# Side-chain swaps in a nanobody against pyrroline-5-carboxylate reductase

The target is pyrroline-5-carboxylate reductase from Pseudomonadota.

Target sequence: MTLGFIGTGTIAEAIIDGLAGTAHPVSAILVSPRNADIAARLAERHAHVRIADGNQAVIDGADTVFLAVRPQIAAEVLGALRFRAGQQVVSLIAATSAETLRGWVGPDVTLTQAIPLPFVAQQQGVTAVFPPTPQVMALFDALGTAVPISTQAEYELAGVGSALMGTFFGLLETASGWLAGQGMAPEAARSYVESLVGSVTDVARRHPDRELSVLRADHSTAGGINEQLHAQFTAQGGSTALAHAMQSVLARISGQGTSPER

Starting nanobody, numbered sequentially along the chain: EVQLVESGGGLVQPGGSLRLSCAASGFTVSNMIMAWYRQAPGKGRELVAGITIKGTTFYADSVKGRFTISRDNAKNTLYLQMNSLRPEDTAVYYCAAHSDIYNFNPENFHWGQGTLVTVSS

Folding the sequences together gives this model.
Amino acid sequence: MTLGFIGTGTIAEAIIDGLAGTAHPVSAILVSPRNADIAARLAERHAHVRIADGNQAVIDGADTVFLAVRPQIAAEVLGALRFRAGQQVVSLIAATSAETLRGWVGPDVTLTQAIPLPFVAQQQGVTAVFPPTPQVMALFDALGTAVPISTQAEYELAGVGSALMGTFFGLLETASGWLAGQGMAPEAARSYVESLVGSVTDVARRHPDRELSVLRADHSTAGGINEQLHAQFTAQGGSTALAHAMQSVLARISGQGTSPER
Amino acid sequence: EVQLVESGGGLVQPGGSLRLSCAASGFTVSNMIMAWYRQAPGKGRELVAGITIKGTTFYADSVKGRFTISRDNAKNTLYLQMNSLRPEDTAVYYCAAHSDIYNFNPENFHWGQGTLVTVSS
Repeated sequence: MTLGFIGTGTIAEAIIDGLAGTAHPVSAILVSPRNADIAARLAERHAHVRIADGNQAVIDGADTVFLAVRPQIAAEVLGALRFRAGQQVVSLIAATSAETLRGWVGPDVTLTQAIPLPFVAQQQGVTAVFPPTPQVMALFDALGTAVPISTQAEYELAGVGSALMGTFFGLLETASGWLAGQGMAPEAARSYVESLVGSVTDVARRHPDRELSVLRADHSTAGGINEQLHAQFTAQGGSTALAHAMQSVLARISGQGTSPER
Repeated sequence: EVQLVESGGGLVQPGGSLRLSCAASGFTVSNMIMAWYRQAPGKGRELVAGITIKGTTFYADSVKGRFTISRDNAKNTLYLQMNSLRPEDTAVYYCAAHSDIYNFNPENFHWGQGTLVTVSS
């Protein structure tokens, strides 16, 4: 069984590294020669990774092909390639509809879309899979959590969800930066906020049957500082600003269908 | 030797329910990707529902909300609870198991013999 990657960028590297860290045997991986530095590192790091002569050689040698090129070059790169009937094709290309992909790869392939994040490298990814197939679900579930998506509309919403990564890093930066600005040592401020957020998410995951509003209330006292901070954040438009930003991303994904993002 | 034996099929009226069972031997159901497929007369075999090794469930759009896949590790059995059955659900239902996350060829799956479900007045 041979996996192939068209586009050897950072997300392809993350998937290949993540798979090597699982308990599942990996027989062979073919990568395209671009990006050359990443391809060389992967081939050096993993005995089962080989660099193909070009993109068509990846397709010809692979049972399953991952499409990992940037959206901006996808039409040119994929339009020049020939896929086999019944070949399994998994697209990782951001903000690109199944209809558009089908136009590039042909009507006869088995097409699945997925939205992996860099955390797959440590088997801690959250990956939307559309449509959910046993094979692609199993692969990304080995790399963290595979999230089954049944409709195009849900897939677009998962795309919006994936964009939250930068905002959460921004929140960590803002909170730790404020503490440091008030006189806490910067390393301590960062460590405190990182550990706090980790504990909050761990609590939520251990109680999947409890509403998040209940968990928030359970970790607050009436009239206390937890309640005060959240109420002031919300009253000043923090929650509304997040929702508006998410809606703006959705409009871009849904309205353009081929947005160049990621 | 891996074996899968389906049971629980039968004739049921539209709107009715059935529970399919797949008794597994030669492996532990939680150590494989398990799925239910179905094949209607004159059609190809299609995915109905699946469950990953970690227990993540997924469904074909046509059955989502009506069917529930589950497994019982103590009995080494996979289940499919089918509610709100429709005439178009009429098919032979097959249990499938697969352990290799890199092998996407259905011919390499372990398959049961199938159990017939008929939804008719």

All structures and binding effects described here are computed, not measured.

## Design 1: Thr52 to Val, Phe58 to Leu

Both swaps fall in the binder's CDR2 loop. Thr52 touches target Met137 and hydrogen-bonds to Asp141, while Phe58 rests against target Pro132, Thr133, Pro134, Met137 and Pro148. With these swaps, the binder is predicted to bind far less avidly than the starting design.

No reliable placement on the target emerges. Valine lacks threonine's hydroxyl and leucine covers less surface than phenylalanine, so either could be responsible.

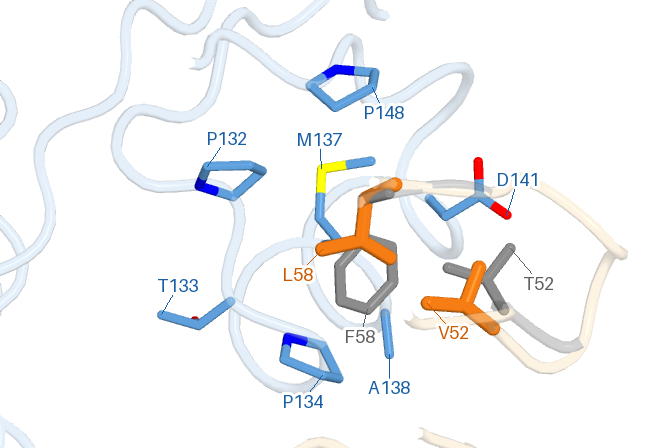
Thr52 to Val and Phe58 to Leu, with old side chains gray, new ones orange, and target residues including Pro134, Met137 and Asp141 blue. These views use one predicted model apiece and draw its polar contacts as dashes; the text follows the consensus of the predictions, so the two can differ.

## Design 2: Ile33 to Phe, Phe58 to Arg

Binder Ile33, in CDR1, contacts target Pro134 and Ala138, beside the proline-rich patch under binder Phe58. The model says these swaps greatly weaken the interface, so the starting design stays.

The binding geometry is uncertain. A ring may crowd position 33, and charged arginine may suit the largely nonpolar patch poorly.

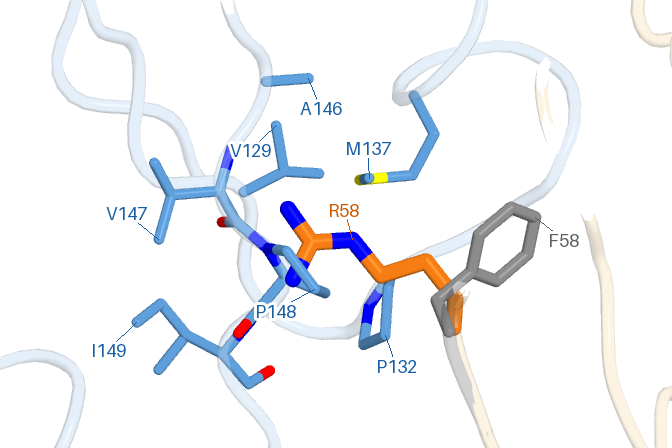
Phe58 to Arg, overlaid on the earlier pose near target Pro132, Met137 and Pro148.

## Design 3: Ile53 to Asn, Phe58 to Trp

In CDR2, Ile53 only grazes target His24, whereas Phe58 covers the proline-rich patch. The predicted consequence is much weaker binding than the starting design's.

No dependable contacts can be assigned. Tryptophan may be too bulky for the patch, though an effect of the asparagine cannot be excluded.

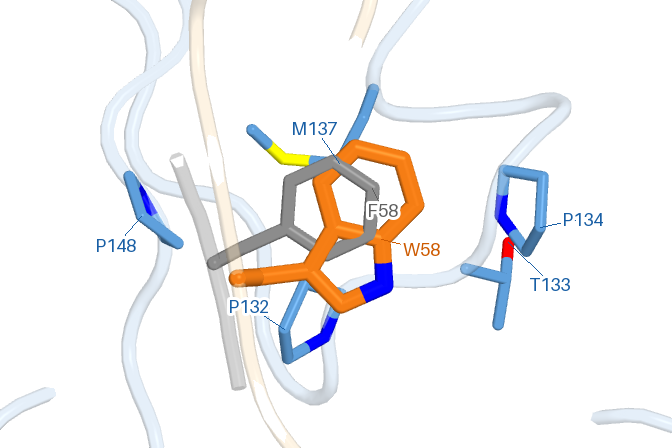
Phe58 to Trp beside target Pro132, Pro134, Met137 and Pro148.

## Design 4: Ser99 to Asn, Phe109 to Leu

In the binder's CDR3, Ser99 brushes target His24 and Phe109 leans on target Gln135. With these swaps, the binder is expected to bind about as before, and the starting design is kept.

Neither new residue holds a stable contact. Binder His98 gains target Pro134, while binder Tyr102 loses target Leu3. Both original side chains appear dispensable.

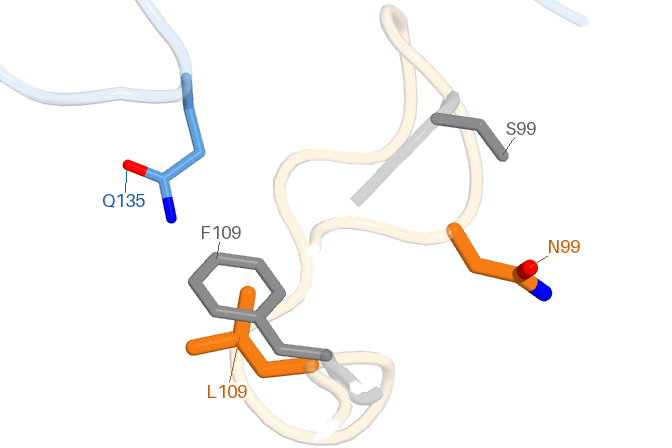
Ser99 to Asn and Phe109 to Leu, with target Gln135.

## Design 5: Phe58 to Arg, Phe104 to Thr

Binder Phe58 lies on the proline-rich patch, and Phe104 in CDR3 meets target Gln88, Gln135 and Val136. The model says the pair severely weakens the starting interface.

The binder finds no convincing position. Removing two aromatic rings probably costs nonpolar packing at two sites.

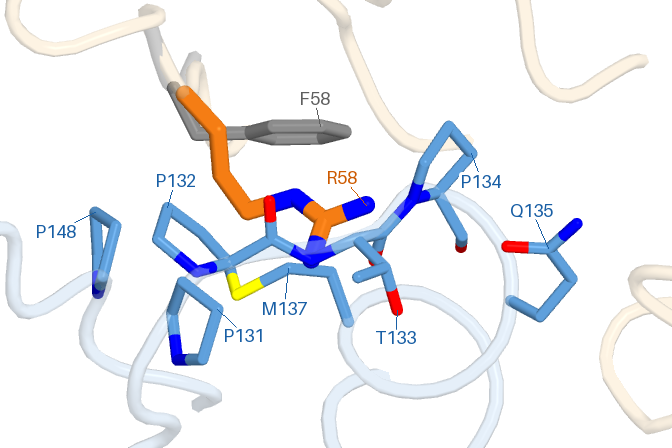
Phe58 to Arg, superimposed on the earlier pose by target Pro132, Pro134 and Met137.

## Design 6: Thr56 to Phe, Phe58 to Leu

In CDR2, Thr56 hydrogen-bonds to target Asp141, and Phe58 lies against target Met137 and the nearby prolines. The computed consequence is greatly weakened binding, so the starting design stands.

The complex is too uncertain to interpret, but phenylalanine cannot replace threonine's hydrogen bond, and leucine may again fit poorly.

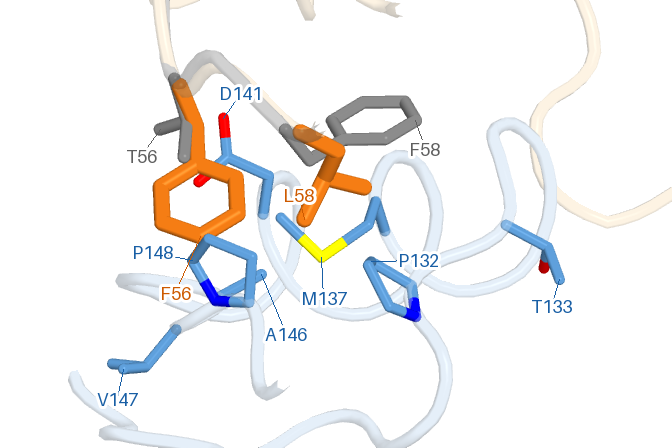
Thr56 to Phe and Phe58 to Leu, overlaid on the earlier pose near target Met137, Asp141 and Pro148.

## Design 7: Phe58 to Ile, Asn103 to Tyr

Binder Phe58 spans the proline-rich patch, while Asn103 in CDR3 touches target Met1. With these swaps, the binder is predicted to bind far less avidly than the starting design.

No trustworthy arrangement results. Isoleucine's branch near the backbone or tyrosine's bulk could be the obstacle.

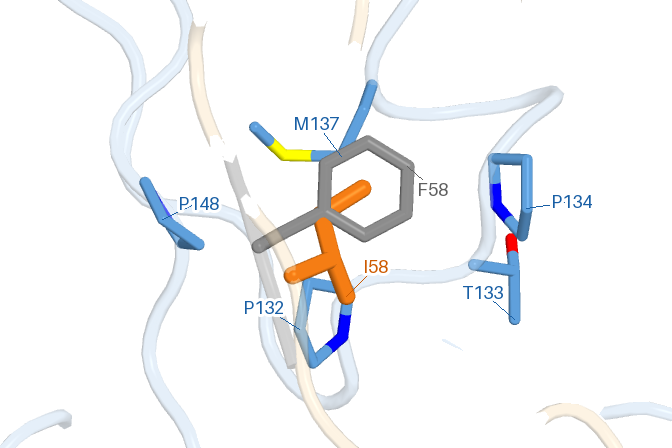
Phe58 to Ile beside target Pro132, Pro134, Met137 and Pro148.

## Design 8: Ile53 to Pro, Thr57 to Ile

These CDR2 residues sit at the interface's edge, Ile53 skimming target His24 and Thr57 skimming target Pro148. The model says the swaps strengthen the interface, making this the best design so far.

Binder Pro53 has no lasting contact, Ile57 still only grazes target Pro148, and binder Tyr102 loses target Met1. The contacts do not explain the gain, although proline might stiffen the loop.

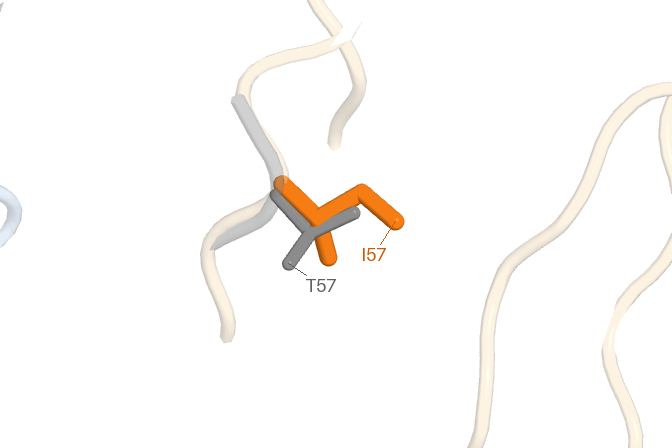
Thr57 to Ile, with no target residue close enough to draw.

## Design 9: Met32 to Phe, Phe104 to Lys

Binder Met32, in CDR1, makes no consistent contact, whereas Phe104 now nestles among target Thr64, Gln88, Gln135 and Val136. The predicted consequence is weaker binding than design 8's, and both swaps are dropped.

Neither new residue engages the target steadily. Binder Ile101 trades target Ala138 and Leu139 for Pro25, binder Tyr102 loses target Leu19, and binder His98 gains target Pro134. Charged lysine probably cannot fill the ring's place, though Phe32 may also disturb the loops.

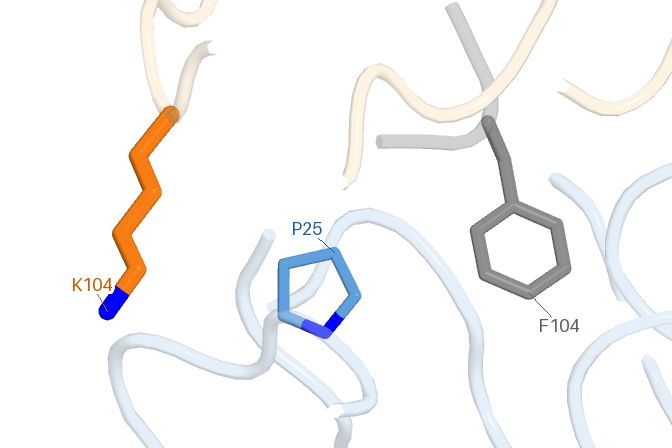
Phe104 to Lys near target Pro25, with the old binder overlaid on the new pose.

## Design 10: His98 to Asn, Pro106 to Ile

In CDR3, His98 rests on target Gln135, and Pro106 has no regular target partner. With these swaps added to design 8, the binder is expected to bind more avidly, and it becomes the best design so far.

Binder Asn98 makes no steady contact, and Ile106 brushes target Gln135. The backbone of binder Phe104 gains a hydrogen bond to that glutamine, while binder Thr52 loses target Ala138. The pair may let CDR3 settle into a shape that permits this bond.

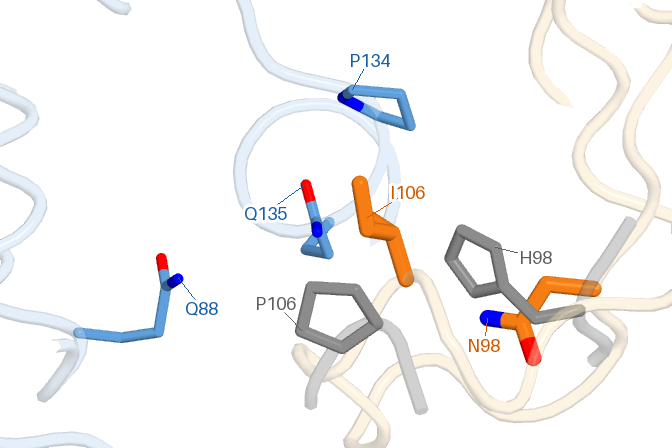
His98 to Asn and Pro106 to Ile, with target Gln88, Pro134 and Gln135.

## Design 11: Phe58 to Val, Phe104 to Tyr

Binder Phe58 covers the proline-rich patch, and Phe104 contacts target Thr64, Gln88, Gln135, Val136 and Leu139. The model says these swaps weaken the interface, so design 10 is retained.

Binder Val58 misses target Thr133 and Pro148, and binder Tyr104 loses target Leu139 and the backbone bond to Gln135. Binder Thr52 shifts its packing from target Asp141 to Ala138, and binder Lys64 loses its salt bridge to target Glu154. Valine may be too short, and tyrosine's hydroxyl may unseat the ring.

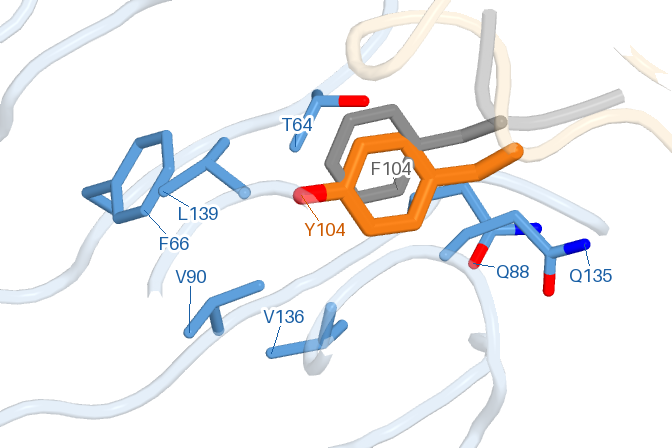
Phe104 to Tyr among target Thr64, Gln88, Gln135, Val136 and Leu139.

## Design 12: Tyr102 to Asn, Asn103 to Ser

In CDR3, Tyr102 lies against target Leu3, Leu19, Pro25, Val26 and Ser27, while Asn103 lightly touches target Met1 and Gln135. The computed consequence is far weaker binding than design 10's.

Binder Asn102 reaches only target Met1 and Val26, whereas binder Ser103 keeps the same faint contacts. Lost aromatic packing against the target's leucines is the likelier cause, though the swaps are not tested separately.

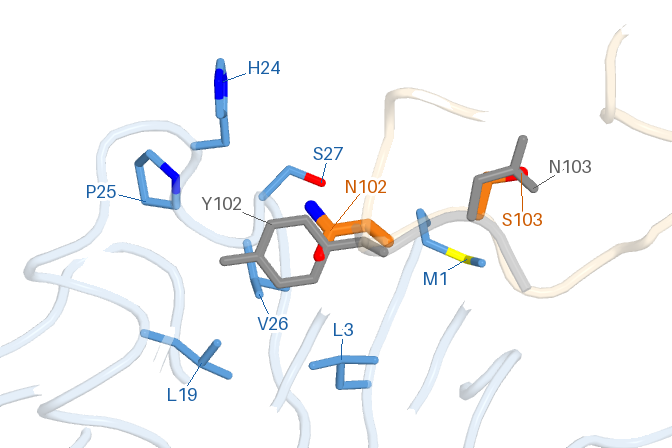
Tyr102 to Asn and Asn103 to Ser near target Met1, Leu3, Leu19 and Val26.

## Design 13: Phe58 to Met, Phe109 to Leu

Binder Phe58 still occupies the proline-rich patch, and Phe109 contacts target Gln135. With these swaps, the binder is predicted to bind more avidly than design 10, replacing it as the best design so far.

Binder Met58 keeps target Pro132, Pro134 and Met137, and binder Leu109 just reaches target Gln135. Framework Tyr37 gains a hydrogen bond to that glutamine, while binder Phe104 loses its own but adds target Val90. Target Ala138 passes from binder Ile101 to Thr52.

Flexible, unbranched methionine may adapt to the patch better than the other replacements. However, valine touches the same residues in design 11, so those contacts alone do not explain the gain, and Leu109 may contribute.

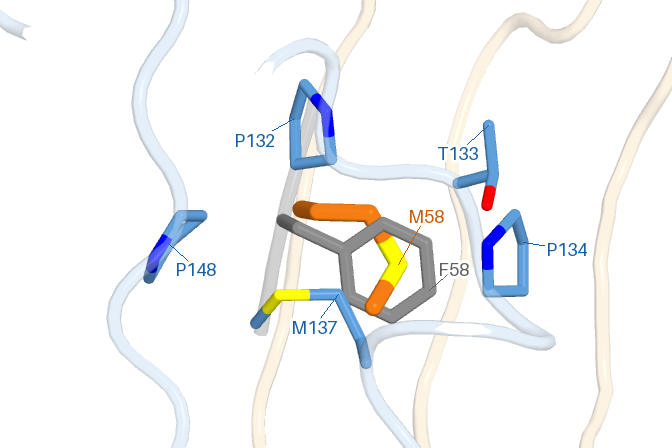
Phe58 to Met beside target Pro132, Pro134 and Met137.

## Design 14: Met58 to Val, Tyr102 to Asn

Binder Met58 contacts target Pro132, Pro134 and Met137, and binder Tyr102 contacts target Leu3, Leu19 and Ser27. The model says these swaps leave the interface far weaker than design 13's.

No credible placement remains. Shrinking both side chains probably removes needed packing, consistent with designs 11 and 12.

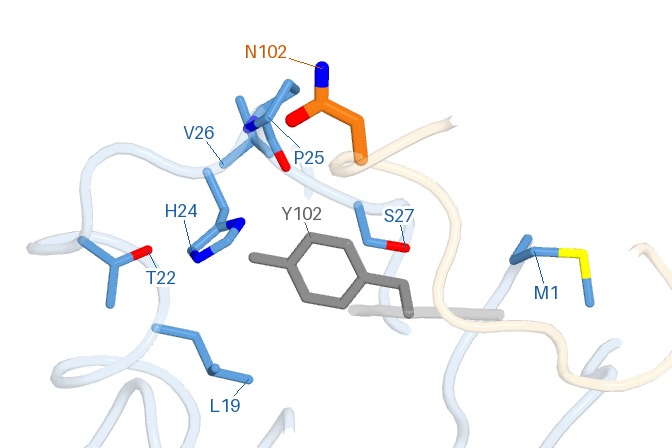
Tyr102 to Asn, overlaid on the earlier pose near target Leu19, Val26 and Ser27.

## What the predictions favor

Design 13 is the best overall, with a confidently modelled interface and far better predicted binding than the start. It carries Ile53 to Pro, Thr57 to Ile, Phe58 to Met, His98 to Asn, Pro106 to Ile and Phe109 to Leu.

Final sequence: EVQLVESGGGLVQPGGSLRLSCAASGFTVSNMIMAWYRQAPGKGRELVAGITPKGTIMYADSVKGRFTISRDNAKNTLYLQMNSLRPEDTAVYYCAANSDIYNFNIENLHWGQGTLVTVSS

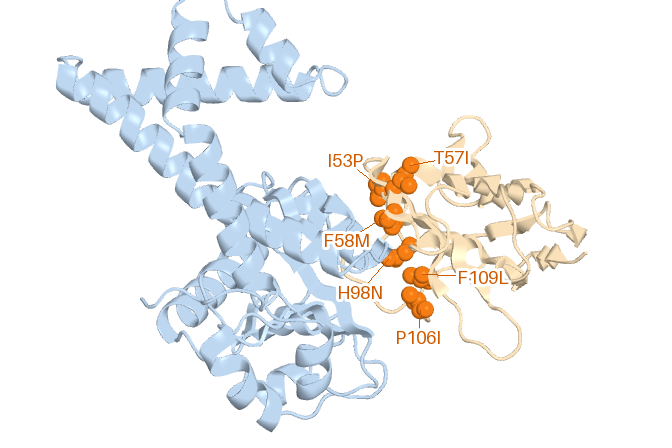
The final complex, with the target pale blue, the binder pale orange and side chains that differ from the start as orange spheres.

Because every swap is paired, preferences at single positions are inferences. The predictions favor aromatic side chains in CDR3: Tyr102 against target Leu3 and Leu19, and Phe104 among target Phe66, Val90, Val136 and Leu139. Around target Pro134, they favor nonpolar packing by binder Ile33, Leu47 and methionine or phenylalanine at 58. Hydrogen bonds complete the interface, from binder Thr52, Lys54 and Thr56 to target Asp141, and from binder Tyr37 to target Gln135.

The predictions disfavor designs that remove those threonine hydroxyls, put small polar or charged residues in place of the rings at 102 or 104, or give position 58 a branched aliphatic, charged or larger side chain. Peripheral binder positions, such as 53, 57, 98, 106 and 109, appear to offer more room for change.